Client: A lone tryptophan lies at one edge of this site, beside an acidic helix and a beta strand. The target is an Activator of Hsp90 ATPase homologue 1/2-like C-terminal domain-containing protein from Streptomycetaceae, and the binder is a nanobody.

The target sequence is: MDTVTLERRIAARPETVFGFLDDREKWLSWMGADGSFSFEPGGSYRTRVTGQSVASGRFITVDPHRRVVFSWGWESGPLLVPPGSSTIEITLAPTPEGTLLRLIHSGLPSTEACEAHAESWQHYVDRLATRAEGGDPGPDPWLRDGPENGRDPSAG

The starting nanobody is: DVQLVESGGGLVQAGGSLRLSCAASGFTFGDYYTYWGRQAPGKGREWVSGIDANGLTTAYASSVKGRFTISRDNAKNTLYLQMNNLKPEDTALYYCARGDGGPLFFAYWGQGTQVTVSS

Predicted structure:
Amino acid sequence: MDTVTLERRIAARPETVFGFLDDREKWLSWMGADGSFSFEPGGSYRTRVTGQSVASGRFITVDPHRRVVFSWGWESGPLLVPPGSSTIEITLAPTPEGTLLRLIHSGLPSTEACEAHAESWQHYVDRLATRAEGGDPGPDPWLRDGPENGRDPSAG
Amino acid sequence: DVQLVESGGGLVQAGGSLRLSCAASGFTFGDYYTYWGRQAPGKGREWVSGIDANGLTTAYASSVKGRFTISRDNAKNTLYLQMNNLKPEDTALYYCARGDGGPLFFAYWGQGTQVTVSS
């Protein structure tokens, strides 16, 4: 089992950053085209993140302004990380300049999954940071060009 | 043509340090996520560390967190890996890579630079 840890400093207060983690419209402003979210422990979520690729899971911890933990997986496609098989923890620590966001994605089954999710999370965390800082990251190019469901990216 | 050329590898005693460099050309370096991977003899490839295009988000595998530091200089088109407190298990061929900037993971890889850590 492999783990990816990301850190990003964000020039916004933890309360502002967390607002993008507990509201459907704000969540979708940095990640995904569509989705449903019950932002409470045990609540499920399901979101179309890239093109036709759907991620889903359940919230485990929702600790306002400080921490959110949820399971993560893809309902179809070639990544081989099914729903419930991995866990994402996002923590928000206050700093003099704003927030230190840390994202830990654990339970990844392979190096290929780590590589894919490290690049994917840096993309989305950068969009989150831009939104929280009051900016506009623009349209997400991954929504337009995402893989078709059932297409195997490893096939070339 | 995308080109990635690694340098800075060598033989070092355990506990020592090395700084790897990766010179990039053939693309707009500052637009891309980049990362280091490594492959030890007889083992599969391992992801080591990544950094976003603007250098603000860094990521590390648990095996190197706290010992390795990734950085980039977009004006020089160069990716770096500072490796401290090296261990024999860090012995590997180290590659830099550029992500494809999309949801399908696809990377361009350099030829690699060898790091050998003796006890």

How do they fit together?

Consultant: Every structure and change in binding here comes from computation, and none from measurement. Residues are numbered sequentially along each chain, with no antibody scheme. The nanobody's CDR2 and the framework after it pair with the target strand at Thr5 and Glu7. CDR1, CDR3 and other framework residues face the helix carrying target Glu115, Glu119 and Gln122, and CDR3 also reaches that tryptophan, Trp142.

Client: What does the substitution L56G in CDR2 do?

Consultant: It is predicted to impair binding severely. Binder Leu56 rests against target Arg8, whereas the glycine mutant cannot be placed reliably on the target. Glycine removes the side chain and loosens the backbone, and either could contribute.

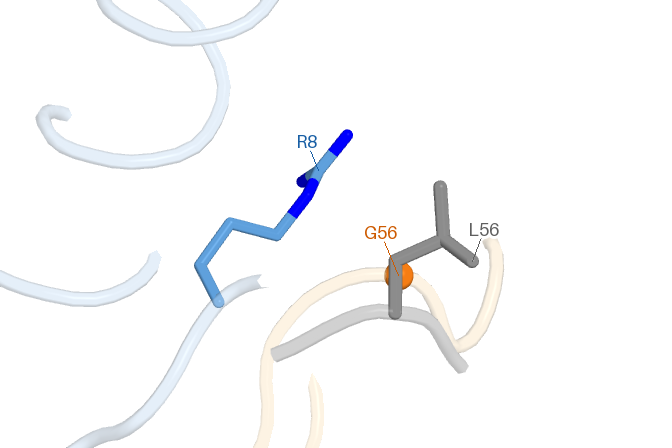
Close-up of L56G with target Arg8, showing the old side chain in gray, the new residue in orange and the target in blue. Only one of the repeated predictions is pictured each time, with dashes for its possible hydrogen bonds; a bond that most other predictions lack is treated as absent in the text.

Client: What about P103R in CDR3?

Consultant: Predicted binding is improved, making this the best design so far. Binder Pro103 lies against target Thr50 and Trp142, while the arginine only grazes target Pro147 and Arg151. However, neighboring binder Gly102 gains a backbone hydrogen bond to target Glu119. Removing proline's ring may let the loop settle differently, and a positive charge may suit the acidic surroundings. The next mutants carry P103R.

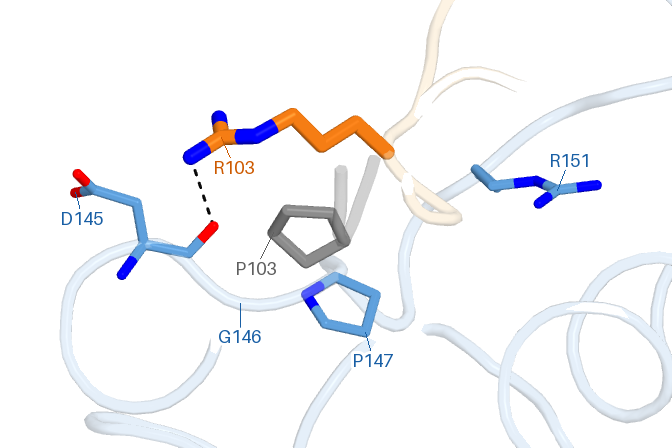
P103R with target Asp145, Pro147 and Arg151, the old binder laid onto the new pose.

Client: How does G101V fare in the same loop?

Consultant: Predicted binding is greatly reduced. The backbone of binder Gly101 hydrogen-bonds to target Glu119, and with valine no dependable arrangement emerges. A branched side chain may crowd the helix or resist a backbone shape that glycine adopts easily.

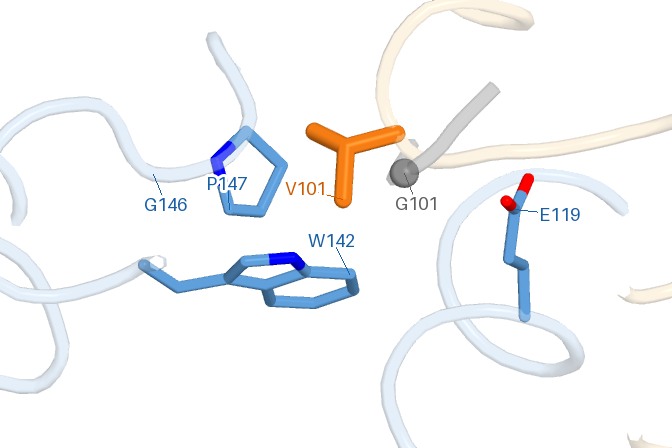
G101V laid onto the earlier design's pose, with target Glu119, Trp142 and Pro147.

Client: And L104W, further along CDR3?

Consultant: This is predicted to impair binding heavily. Binder Leu104 has no persistent target contact in the best design so far, and the tryptophan mutant's placement is uncertain. The large ring may be hard to accommodate, but the contacts do not establish that.

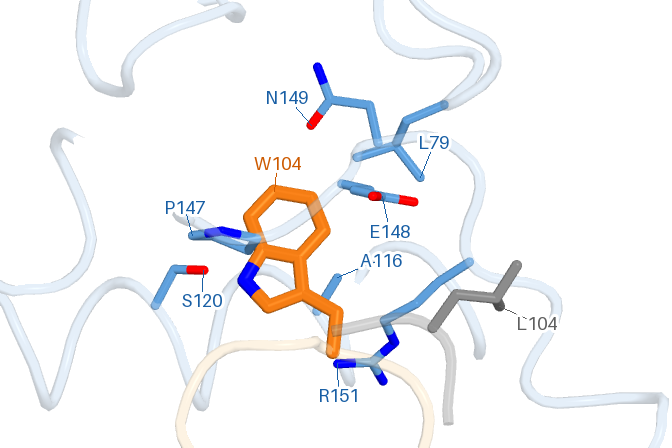
L104W laid onto the earlier design's pose, with target Leu79, Ala116 and Ser120.

Client: What happens in CDR1 with Y33E?

Consultant: Predicted binding is sharply reduced. Binder Tyr33 sits against target Glu119 and Gln122, and the glutamate mutant yields no trustworthy complex. It probably suffers both from losing the ring and from bringing a negative charge to an acidic helix.

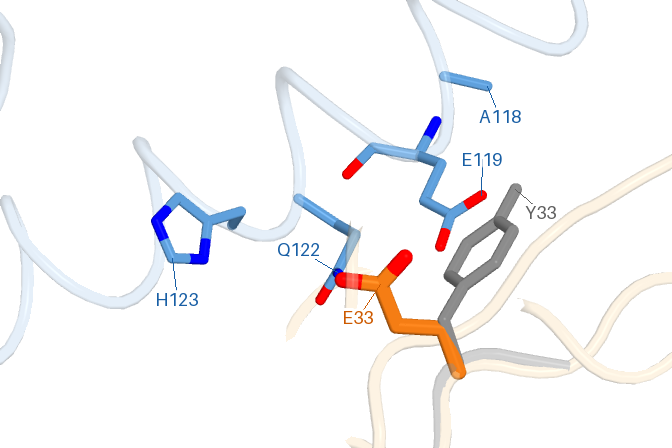
Y33E laid onto the earlier design's pose, with target Glu119, Gln122 and His123.

Client: What if the substitution is Y33H?

Consultant: That is also predicted to impair binding greatly. Where tyrosine covers target Glu119 and Gln122, histidine leaves the nanobody without a well-defined position. Histidine is aromatic and usually neutral, so tyrosine's size or hydroxyl may matter too.

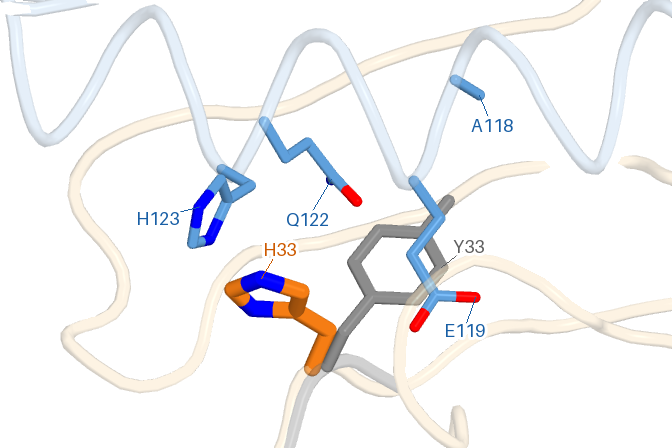
Y33H with target Ala118, Glu119, Gln122 and His123.

Client: Back in CDR3, how does L104F compare?

Consultant: Predicted binding is reduced, though less than with tryptophan. The phenylalanine touches target Ala116, where leucine has no lasting partner, so an added contact need not be a gain. Both results suggest that this position tolerates aromatic bulk poorly, and leucine stays.

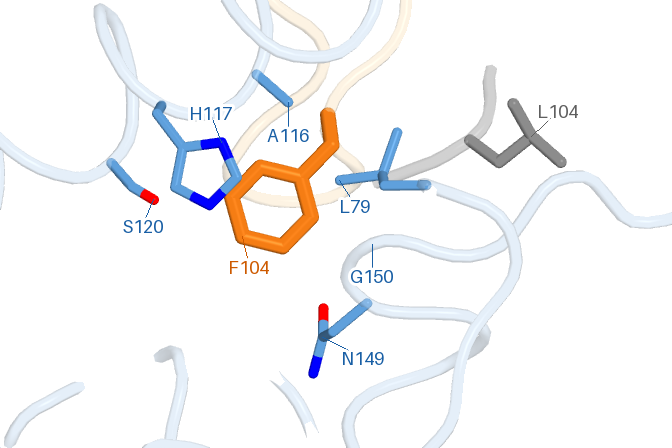
L104F with target Leu79, Ala116 and His117, the old binder laid onto the new pose.

Client: What comes of G102N nearby?

Consultant: It is predicted to impair binding strongly. Binder Gly102 offers its backbone to target Glu119 for hydrogen bonding, and the asparagine mutant is modelled too uncertainly to assign contacts. As at position 101, the loop seems to need glycine's small size or flexibility.

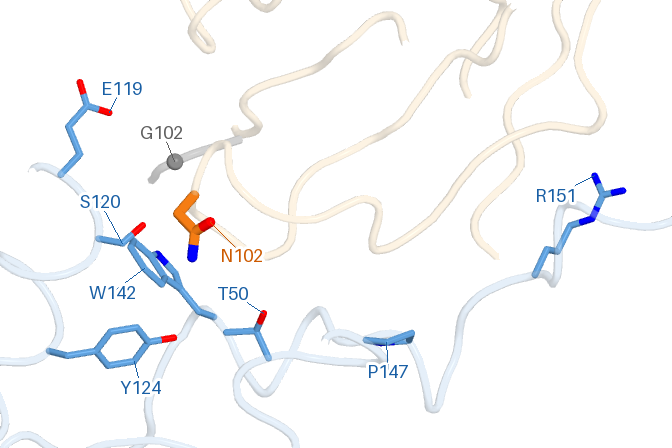
G102N with target Glu119, Ser120, Tyr124 and Trp142.

Client: And F106W, toward the end of CDR3?

Consultant: Predicted binding is reduced. Neither the phenylalanine nor the tryptophan keeps in touch with the target, so the contacts leave this unexplained.

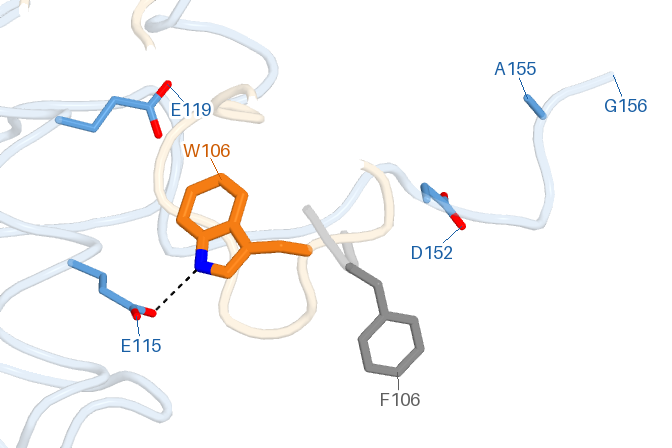
F106W with target Glu115, Glu119 and Asp152.

Client: What does T58H do in CDR2?

Consultant: It is predicted to improve binding greatly, and it joins P103R in the best design so far. Threonine and histidine both hydrogen-bond to target Glu7 backbone to backbone, as paired strands do in a sheet. Since that pairing is the same before and after, the contacts do not reveal the source of the gain.

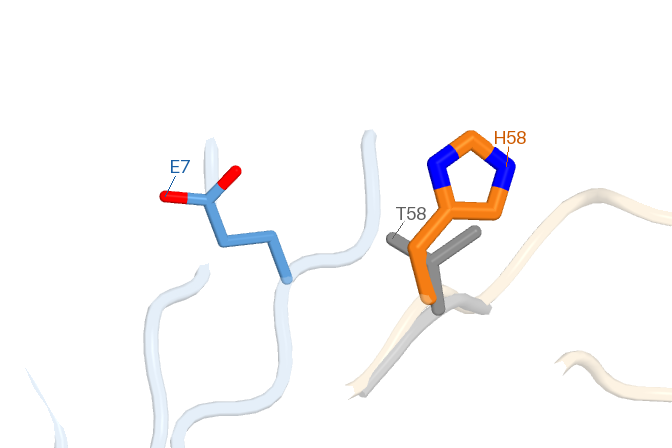
T58H with target Glu7.

Client: On that background, what about L56W?

Consultant: Predicted binding is much reduced. Like leucine, the tryptophan leans on target Arg8, and binder Thr57 even gains a hydrogen bond to target Asp126. Those contacts do not account for the loss, though the rigid ring may fit less comfortably than leucine.

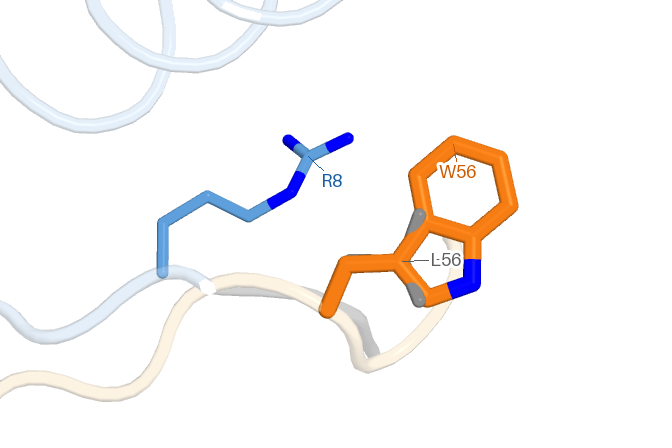
L56W with target Arg8.

Client: And L56R?

Consultant: It is predicted to impair binding severely. Leucine's contact with target Arg8 gives way to a complex with no reliable geometry. Repulsion between the arginines is plausible, but glycine and tryptophan fare badly without any charge. The broader inference is that this position prefers a medium-sized hydrophobic side chain.

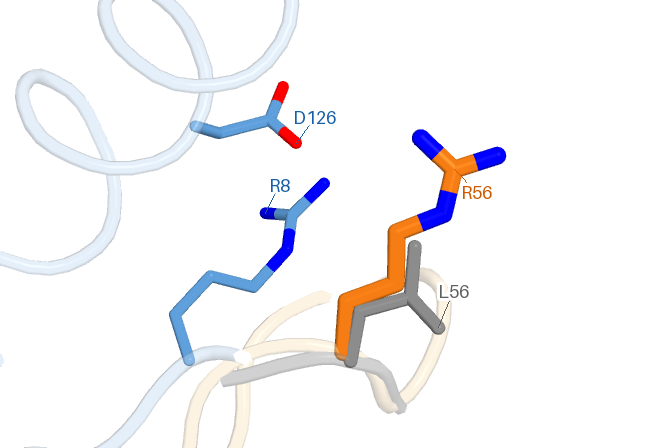
L56R laid onto the earlier design's pose, with target Arg8 and Asp126.

Client: How does Y33R fare in CDR1?

Consultant: Predicted binding is greatly reduced. Binder Tyr33 here covers target Ala118, Glu119 and Gln122. Arginine keeps the latter two and hydrogen-bonds to target His123, but the nanobody shifts. Binder Thr57 stops packing against target Arg8, and binder Leu104 loses a contact it now has with target Leu79. The backbone hydrogen bond to target Thr111 passes from binder Arg45 to Trp47. The local gain seems to cost too much fit elsewhere.

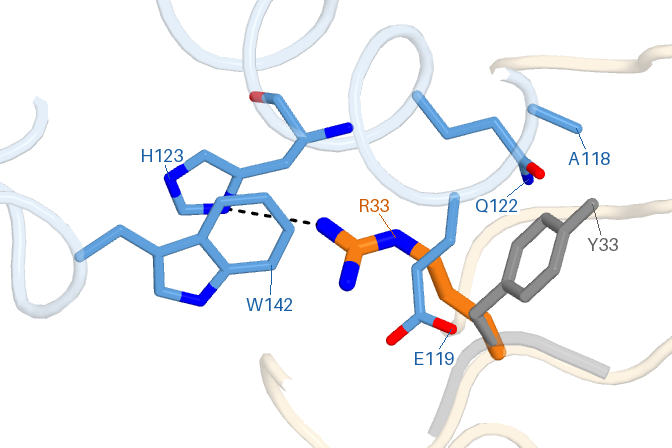
Y33R with target Ala118, Glu119, Gln122 and His123.

Client: What about Y35L, two residues along?

Consultant: This substitution is predicted to impair binding. Binder Tyr35 rests on target Glu115, while leucine makes no consistent contact, probably because it is too short to reach. The tyrosine is kept.

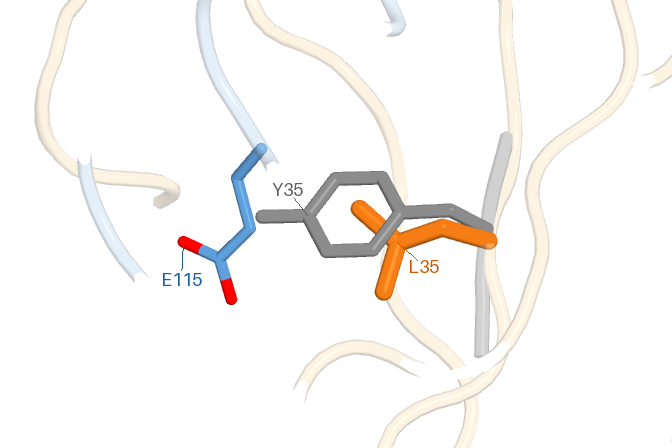
Y35L with target Glu115.

Client: What is the effect of D52S in CDR2?

Consultant: Predicted binding is greatly improved. Binder Asp52 forms a salt bridge with target Arg8 and lies against Gln122, but it also sits near the target's negatively charged Asp126. Serine gives up the bridge and only brushes Gln122. Relief of repulsion probably outweighs the lost attraction. The backbone hydrogen bond to target Thr111 also moves from binder Arg45 to Trp47, though Y33R shows that this swap alone ensures no gain. The best design so far now carries D52S, T58H and P103R.

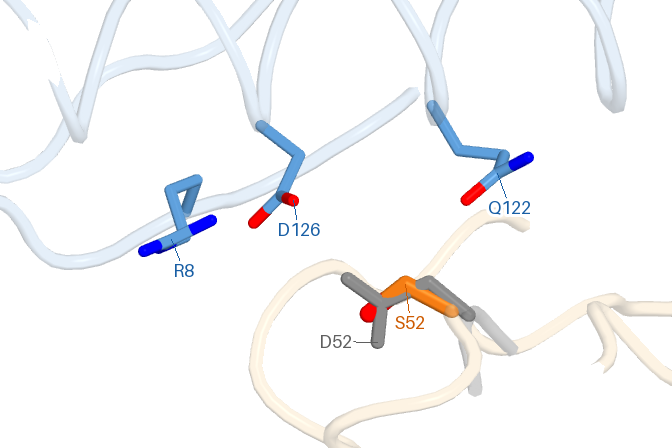
D52S with target Arg8, Gln122 and Asp126.

Client: What does Y32R in CDR1 do to that design?

Consultant: Predicted binding is essentially unchanged. Neither side chain engages the target consistently. Elsewhere, binder Leu104 picks up target Pro78 while binder Tyr35 loses touch with target Glu115. The substitution is not carried forward.

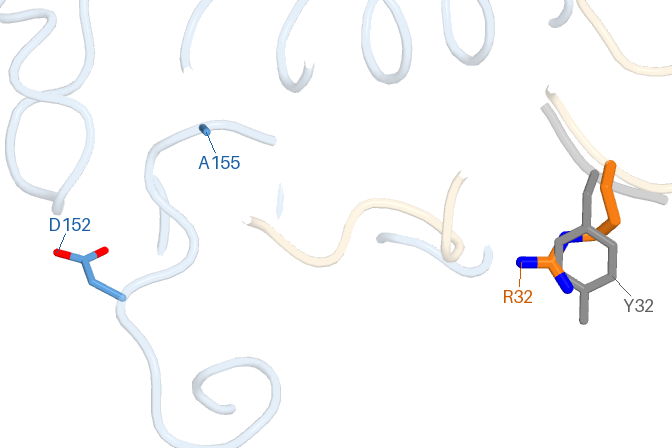
Y32R with target Asp152 and Ala155.

Client: And Y33H, now with D52S and T58H present?

Consultant: It is predicted to impair binding, though less severely than on the earlier background. Histidine stays against target Glu119 but trades tyrosine's contact with Gln122 for His123. Binder Ile51 gains a backbone hydrogen bond to target Gln122, and binder Ser52 hydrogen-bonds to target Asp126, while binder Ser62 loses its backbone pairing with target Thr3. The surrounding interface may cushion the change, yet tyrosine is still preferred.

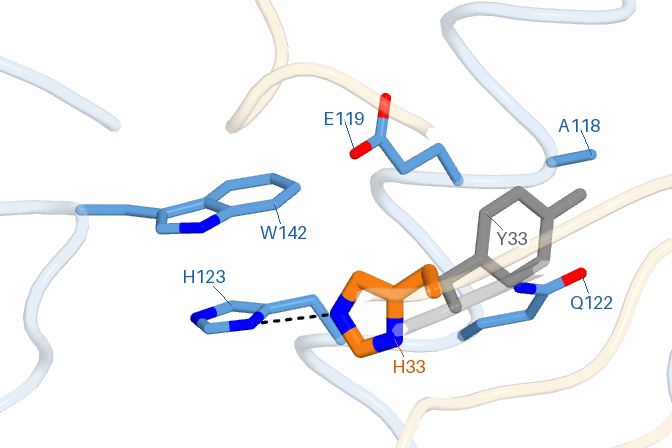
Y33H with target Glu119, Gln122, His123 and Trp142.

Client: Which design ranks highest overall?

Consultant: The one with D52S, T58H and P103R. Its predicted binding is greatly improved over the start, and its interface is modelled with confidence.

Its sequence is: DVQLVESGGGLVQAGGSLRLSCAASGFTFGDYYTYWGRQAPGKGREWVSGISANGLTHAYASSVKGRFTISRDNAKNTLYLQMNNLKPEDTALYYCARGDGGRLFFAYWGQGTQVTVSS

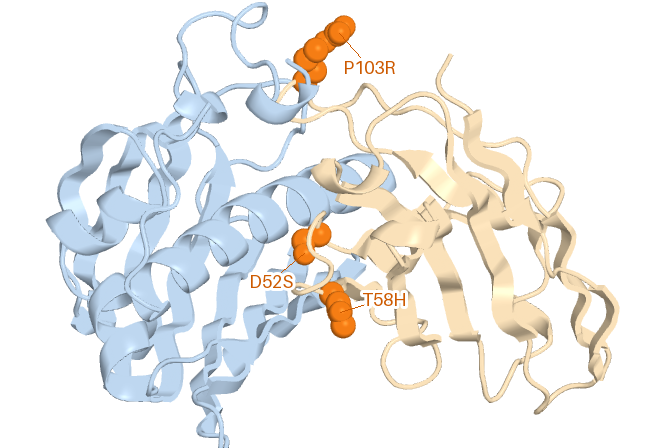
The whole final complex, with the target pale blue, the binder pale orange and the side chains that differ from the start as orange spheres.

Client: So what does this target want from a binder?

Consultant: Along the strand, the predictions favor backbone pairing, with binder His58, Tyr60 and Ser62 meeting target Glu7, Thr5 and Thr3. Histidine outranks threonine at 58 for reasons the contacts leave open. Target Arg8 is met by a medium-sized hydrophobic residue, binder Leu56, and a hydrogen-bonding one, Thr57, while binder Lys65 forms a salt bridge with target Glu7.

Along the helix, they favor tyrosines at binder positions 33 and 35, the first against target Glu119 and Gln122 and the second against Glu115. Binder Arg45 pairs with target Glu112 and Glu115, binder Trp47 spans target Val4 and the helix, and binder Phe105 covers target Pro78 and Leu79, although no mutant tests those positions. Near target Asp126, small neutral serine is preferred to aspartate at binder position 52. In CDR3, the preference is for glycines at 101 and 102 beside target Glu119, followed by arginine over proline at 103.

The predictions argue against acidic residues at binder positions 33 and 52, added bulk at 101, 102, 104 and 106, and the tested replacements for Tyr33, Tyr35 and Leu56. Nor does the acidic helix make arginine welcome everywhere: it is predicted to improve binding at 103, leave it unchanged at 32 and impair it greatly at 33, so charge appears to help only where the shape also fits.